The binder covers a surface of its target, a bacterial 4-oxalocrotonate tautomerase family protein, formed mainly by the N-terminal strand and the helix that follows it. That helix presents a row of hydrophobic side chains bordered by charged ones.

Target sequence: MPFVNVRTFKGALSNQERKELQTKITDLLIEYEGKGNPEFKKFVWVMLEEEEPKNWMIGGTTISDVLDNNLTYKQNYLANLSEK

Starting minibinder, 88 residues: HSPAEIKAAADFTIRIDYPDEGYYIDIYFWKAVRSYWAELWERQPGGEYVLAATKGQLPERHRRLARALVEVTAEILFGPEAVPNDND

In silico complex, binder last:
């Protein structure tokens, strides 16, 4: 019974993108672990684990610092956080 | 940079856990180099996990699954230009 955990930062994905990613991962597990049998879906578990940007450091720079220095990324991040 | 620091710098990670079979696969992706790494860890009788296989040593099914997971995740997070080359 496969359990898939994806770790990324909070605000990287919109609500629609989160659903799309989890759905695509589920379909891949059905293909590769369930041999394409749709009944295998009930055995697939997918979790998105989103960390706060200040808890992520990439190459010595936190994601919070990246957002502060890139207006487009910051705008996407804030838009994703404000989704209902 | 130590191996731990390199892994901590991944843009995303994916773990595929097979608790009934006693192993998991960790996958790390780095956008800057459009590359990923994968490790298979096996549970020992004492409960500890040891590294059993890496990227090219993975069973074919797991190699293909890991690549497919990275491709869909990288594309959604960063766009199609971030997807690793066919050589992965």

The binder's first strand pairs with the target's, with backbone hydrogen bonds from Thr13, Arg15 and Asp17 to target Arg7, Asn5 and Phe3. Its second helix lies along the target helix.

Nothing here is measured: all structures and outcomes come from a structure prediction model. Each mutant adds binder substitutions to the reference, the best design so far, and is compared with it.

## Mutant 1: Phe12→Thr/Leu65→His

Loop residue Phe12 grazes target Arg7, Thr8 and Trp56, while Leu65, in the second helix, rests against target Leu28, Leu29 and Tyr32. The mutant is inferior by the score. Thr12 hydrogen-bonds to the backbone of target Arg7, and His65 to target Glu33, but His65 loses Leu28. The polar gains may not repay the lost hydrophobic packing.

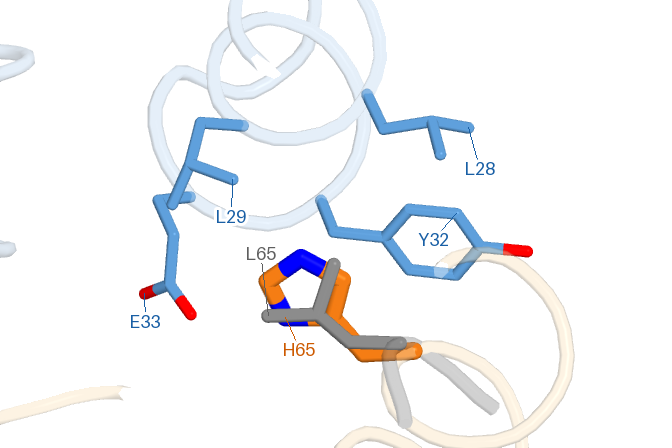
Leu65→His beside target Leu28, Leu29, Tyr32 and Glu33, with the old side chain gray, the new one orange and target residues blue. The close-ups each come from a single predicted structure, whose polar contacts are dashed; some don't hold up in repeat predictions, and the text doesn't count them.

## Mutant 2: Ala68→Gln/Leu69→Ala

Both helix residues touch target Leu28, and Leu69 also meets target Ile25. The score is essentially unchanged, so the reference stays. Gln68 hydrogen-bonds to target Tyr32, perhaps offsetting the packing that the short Ala69 gives up.

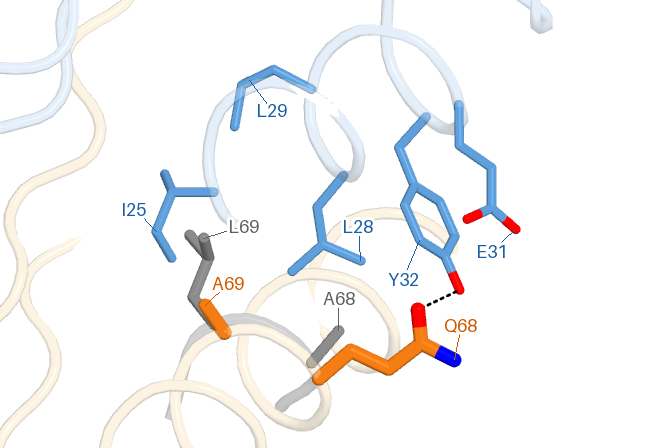
Ala68→Gln/Leu69→Ala with target Ile25, Leu28 and Tyr32.

## Mutant 3: Ile14→Asn/Ile76→Tyr

Strand residue Ile14 sits on target Val6, and helix residue Ile76 on target Glu17, Glu20 and Leu21. The calculation strongly disfavors this pair. Tyr76 keeps those neighbors and hydrogen-bonds to Glu20, but Asn14 hardly engages Val6. A polar amide at a hydrophobic site is a plausible cause, though the helix's packing also shifts.

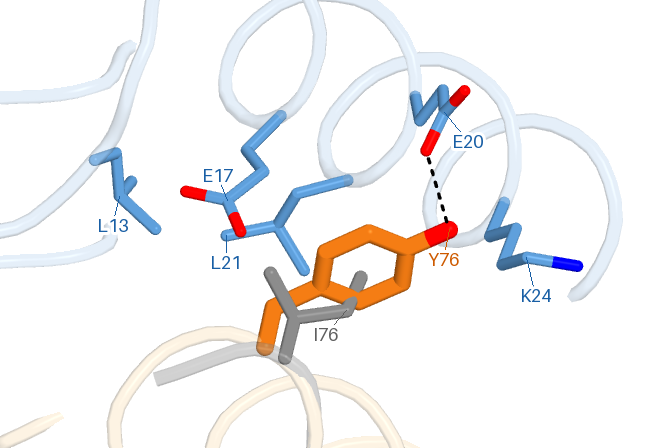
Ile76→Tyr among target Glu17, Glu20, Leu21 and Lys24.

## Mutant 4: Leu69→Asp/Val72→Leu

Leu69 covers target Ile25 and Leu28, and Val72, a turn along, shares Leu28. By the score, the mutant is far inferior, and the model cannot place it reliably on the target. Burying a carboxylate among hydrophobic side chains is probably costly, since it sheds water without gaining a partner.

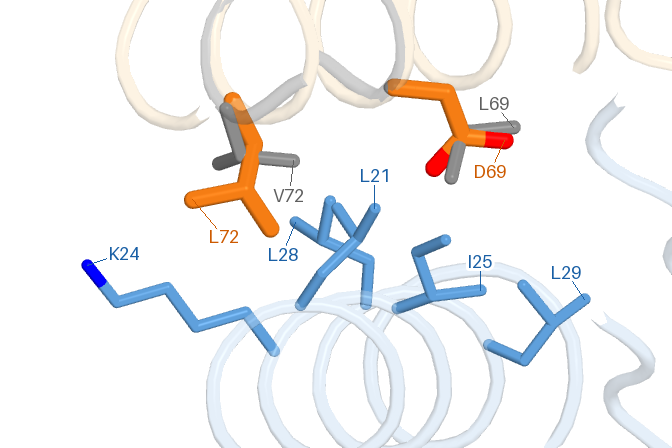
Leu69→Asp/Val72→Leu laid onto the reference pose, near target Ile25 and Leu28.

## Mutant 5: Ile16→Phe/Leu77→Met

Strand residue Ile16 only brushes target Phe3 and Val4; helix residue Leu77 meets target Ala12 and Leu13. The result is a tie. Phe16 reaches target Pro2, Val4, Leu29 and Glu33, and Met77 touches target Thr8 and Leu13. Binder Leu65 and Leu69 both lose target Leu28, however, which may cancel the gain.

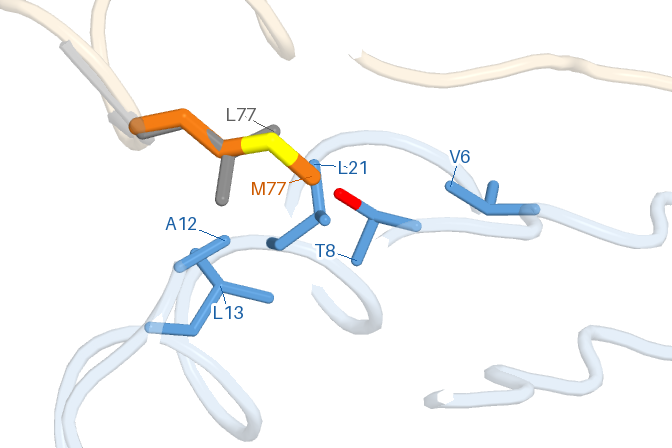
Leu77→Met near target Thr8, Ala12 and Leu13, with the old binder laid onto the new pose.

## Mutant 6: Thr13→Val/Val72→Trp

Thr13 pairs through its backbone with target Arg7, and Val72 leans on target Leu28. This mutant is heavily disfavored by the calculation. No dependable pose emerges, so contacts cannot explain why. Valine usually suits strands, which makes the bulky tryptophan the likelier problem.

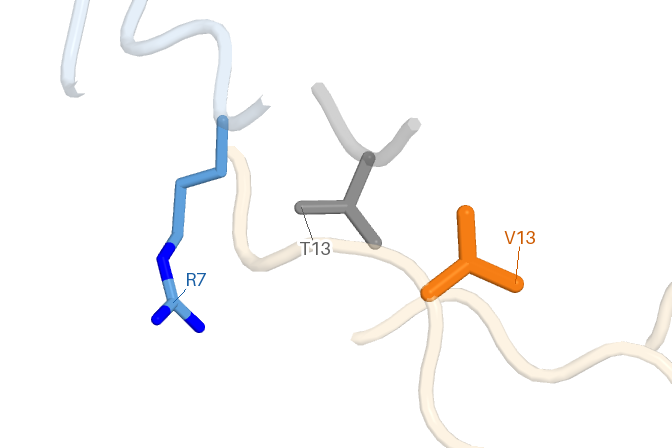
Thr13→Val laid onto the reference pose, beside target Arg7.

## Mutant 7: Ala9→Ser/Ile16→Leu

Ala9, in the first helix, skims target Met57, Ile58 and Gly59, as Ile16 does target Phe3 and Val4. The score hardly moves. Ser9 settles against target Ile58, and Leu16 against target Val4 and Leu29. Again, closer packing at position 16 brings no evident reward.

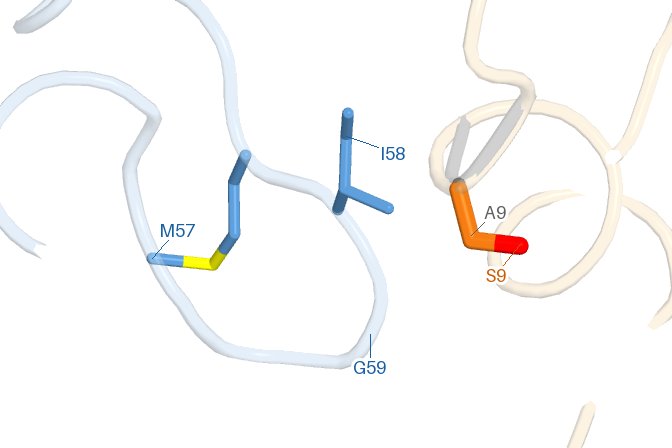
Ala9→Ser beside target Met57, Ile58 and Gly59.

## Mutant 8: Phe12→Asp/Arg61→Leu

Phe12 lies loosely by target Arg7, Thr8 and Trp56, and helix residue Arg61 forms a salt bridge with target Glu33. The calculation has no clear preference. Asp12 remains peripheral, while Leu61 trades the bridge for packing against target Tyr32, possibly an even exchange.

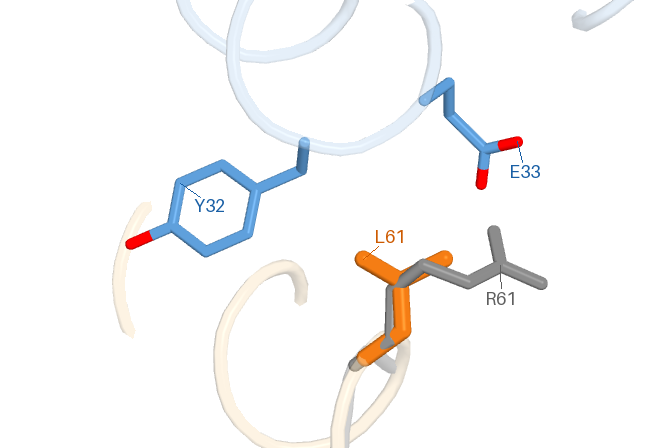
Arg61→Leu with target Tyr32 and Glu33.

## Mutant 9: Glu21→Arg/Ile76→Arg

Loop residue Glu21 just reaches target Met1; Ile76 contacts target Glu17, Glu20 and Leu21. The mutant finishes level with the reference. Arg21 forms a salt bridge with target Glu33, and Arg76 with target Glu20. Arg76 also approaches target Lys24, whose like charge may erode the benefit.

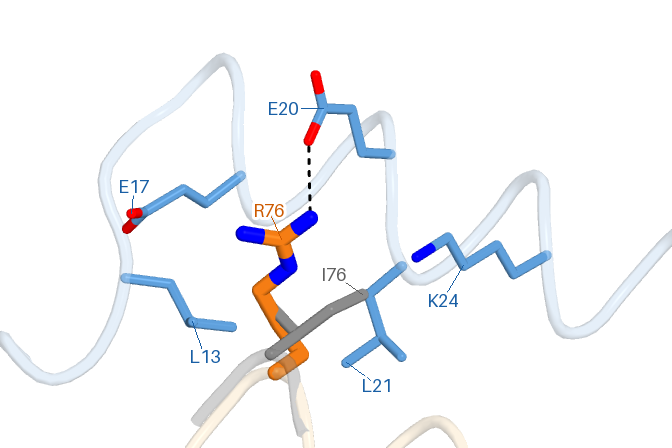
Ile76→Arg among target Glu17, Glu20, Leu21 and Lys24.

## Mutant 10: Thr13→Gln/Val72→Met

Thr13 shares a backbone hydrogen bond with target Arg7, and Val72 touches target Leu28. The calculation disfavors the change. Gln13 preserves the bond, and Met72 spreads across target Lys24, Ile25 and Leu28. These contacts do not explain the loss, although ordering two long, flexible side chains could carry a cost.

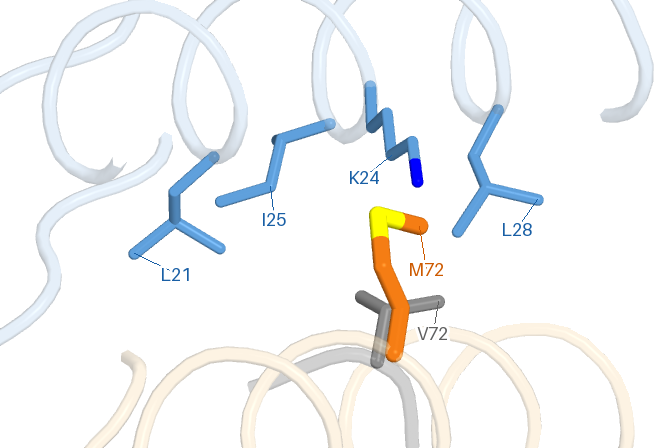
Val72→Met against target Lys24, Ile25 and Leu28.

## Mutant 11: Asp11→Glu/Ile14→His

Loop residue Asp11 lies against target Ile58, and Ile14 against target Val6. The pair proves far inferior by the score, with no trustworthy placement. Glutamate is a conservative replacement, so suspicion falls on position 14, where both polar residues tried accompany large losses.

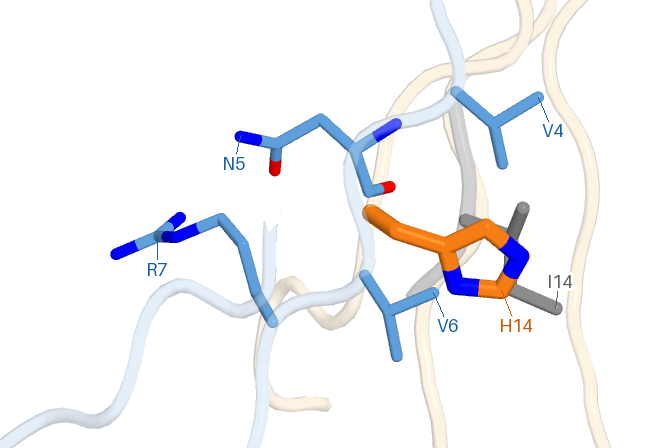
Ile14→His laid onto the reference pose, by target Val4, Asn5, Val6 and Arg7.

## Mutant 12: Arg15→Gln/Leu77→Phe

Arg15 pairs with target Asn5, and Leu77 rests on target Ala12 and Leu13. Neither design is favored, so the starting design remains the reference. Gln15 keeps the backbone bond, which needs no particular side chain, and Phe77 adds target Thr8. Position 77 seems to accept several hydrophobic shapes.

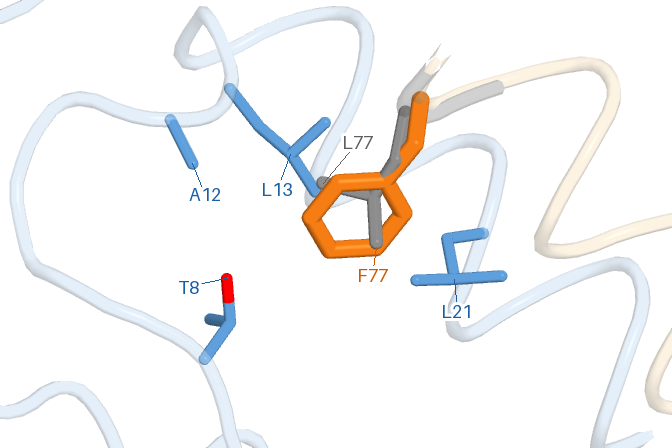
Leu77→Phe with target Thr8, Ala12 and Leu13.

## Mutant 13: Ala8→His/Glu21→Arg

Ala8, in the first helix, makes glancing contact with target Met57, as Glu21 does with target Met1. This mutant is superior by the score and becomes the reference. His8 stays marginal, whereas Arg21 forms a salt bridge with target Glu33. Binder Asp20 gains a hydrogen bond to the backbone of target Met1, and binder Arg61 meets target Tyr32. Charge complementarity plausibly helps, but the same bridge appears in the neutral mutant 9, so Arg21 cannot take sole credit.

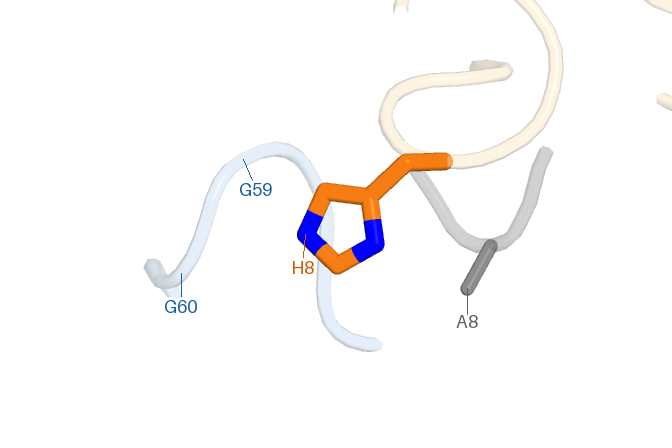
Ala8→His near target Gly59 and Gly60.

## Mutant 14: Asp11→Ser/Thr73→Trp

In the new reference, Asp11 only skirts target Arg7, Thr8, Trp56 and Ile58; helix residue Thr73 contacts target Leu21. The calculation disfavors this mutant by a wide margin. Ser11 touches little, while Trp73 reaches target Val6, Thr8, Leu13 and Leu21. Added contacts leave the loss unexplained, though the large ring may crowd the interface.

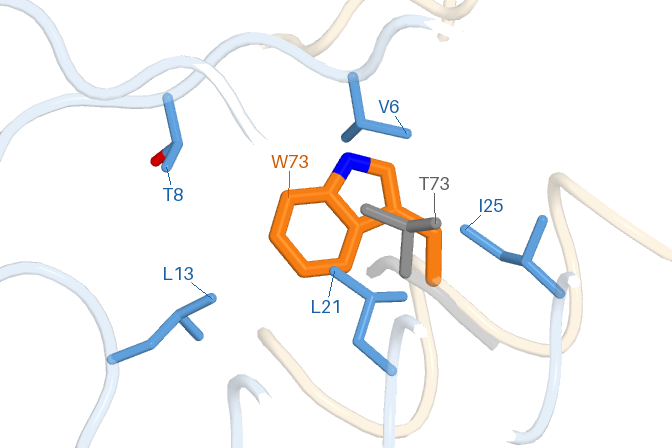
Thr73→Trp among target Val6, Thr8, Leu13 and Leu21.

## Mutant 15: Leu65→Phe/Ala68→Val

Leu65 nestles among target Leu28, Leu29 and Tyr32, with Ala68 also on Leu28. By the score, the result is inferior. Both replacements keep their partners, but binder Arg64 loses target Tyr32 and binder Leu69 loses target Leu28. The extra bulk may hold these neighbors away.

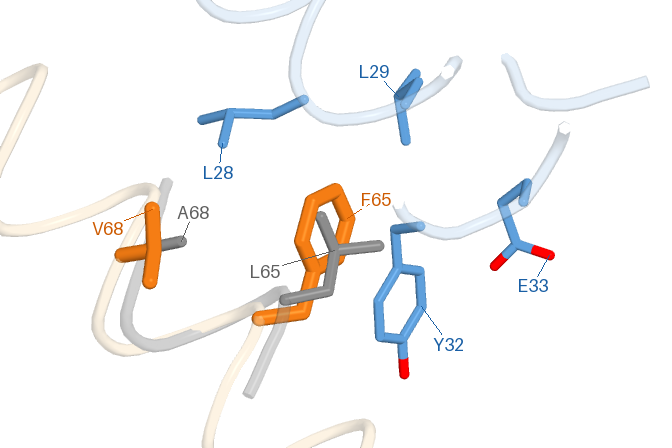
Leu65→Phe/Ala68→Val against target Leu28, Leu29 and Tyr32.

## Mutant 16: Asp17→Lys/Leu65→Pro

Asp17 pairs with target Phe3, and Leu65 spans target Leu28, Leu29 and Tyr32. The mutant is disfavored by the calculation. Lys17 retains the backbone bond, but Pro65 keeps only Tyr32. Proline lacks the amide hydrogen used in helical bonding, so it may distort the helix as well as reduce packing.

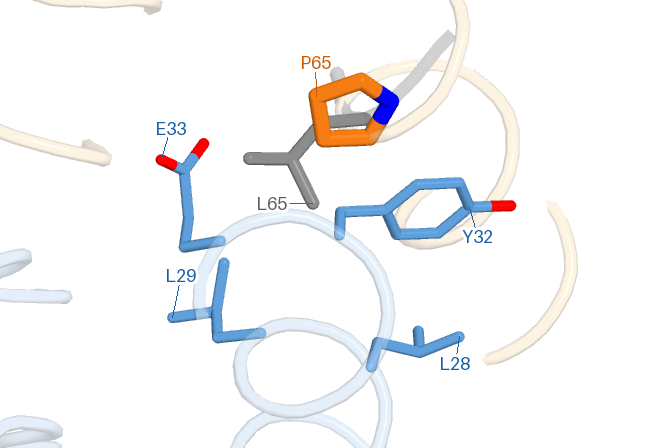
Leu65→Pro beside target Leu28, Leu29 and Tyr32.

## Mutant 17: Asp11→Arg/Leu69→Arg

Asp11 is loosely engaged near target Ile58, while Leu69 sits on target Ile25 and Leu28. The mutant comes out far inferior by the score, its position on the target uncertain. Together with mutant 4, this suggests that the hydrophobic patch facing position 69 rejects either charge.

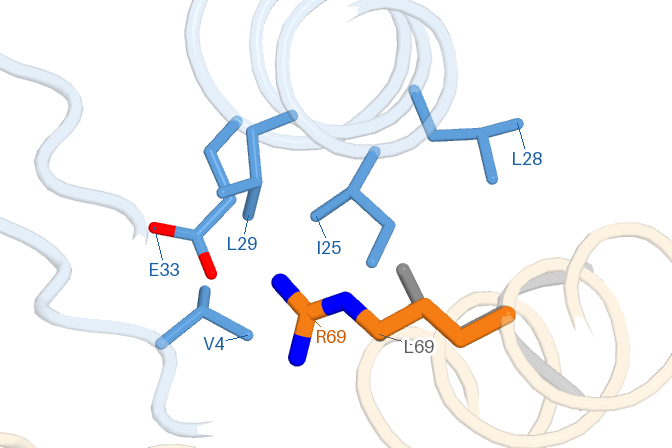
Leu69→Arg laid onto the reference pose, near target Ile25, Leu28 and Leu29.

## Mutant 18: Ala10→Ser/Asp11→Leu

Both loop residues lightly touch target Trp56 and Ile58, and Asp11 also grazes target Arg7 and Thr8. The calculation favors the pair, which is carried forward. Ser10 remains peripheral; Leu11 presses against target Ile58 and makes a backbone hydrogen bond to target Thr8. That bond also appears in the inferior mutants 15 and 16, so the hydrophobic contact is the likelier explanation, though neither substitution is tested alone.

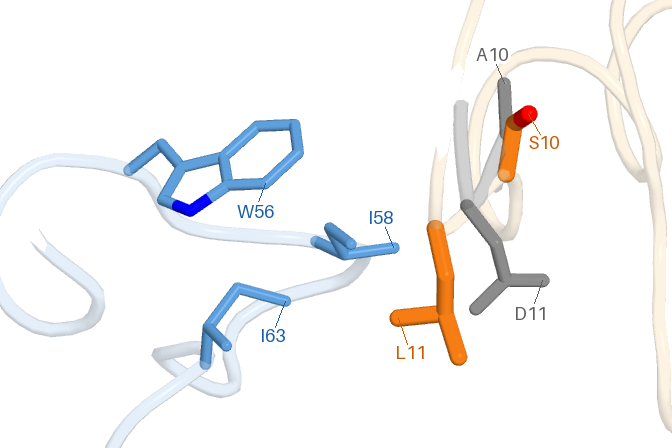
Ala10→Ser/Asp11→Leu with target Trp56, Ile58 and Ile63.

## What the target wants

The best design carries Ala8→His/Ala10→Ser/Asp11→Leu/Glu21→Arg. It is far superior to the start by the score, and its interface is confidently predicted.

Final sequence: HSPAEIKHASLFTIRIDYPDRGYYIDIYFWKAVRSYWAELWERQPGGEYVLAATKGQLPERHRRLARALVEVTAEILFGPEAVPNDND

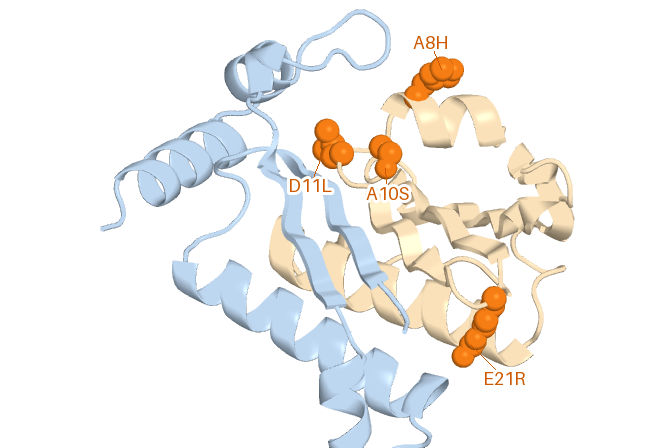
The final complex, with the target pale blue, the binder pale orange and the substituted side chains as orange spheres.

The predictions favor preserving the core: backbone pairing through binder positions 13, 15 and 17, hydrophobic Ile14 on target Val6, and Leu65 and Leu69 over target Ile25, Leu28, Leu29 and Tyr32. Compact side chains appear to suit binder positions 72 and 73, while 16, 61 and 77 look more permissive.

At the edges, the favored design has a hydrophobic residue at binder position 11, facing target Ile58, and a positive one at 21, facing target Glu33. The predictions argue against polar residues at binder position 14, charge at 69, long or bulky side chains at 72 and 73, and rings at 65. Because every mutant changes two residues, each of these preferences remains an inference.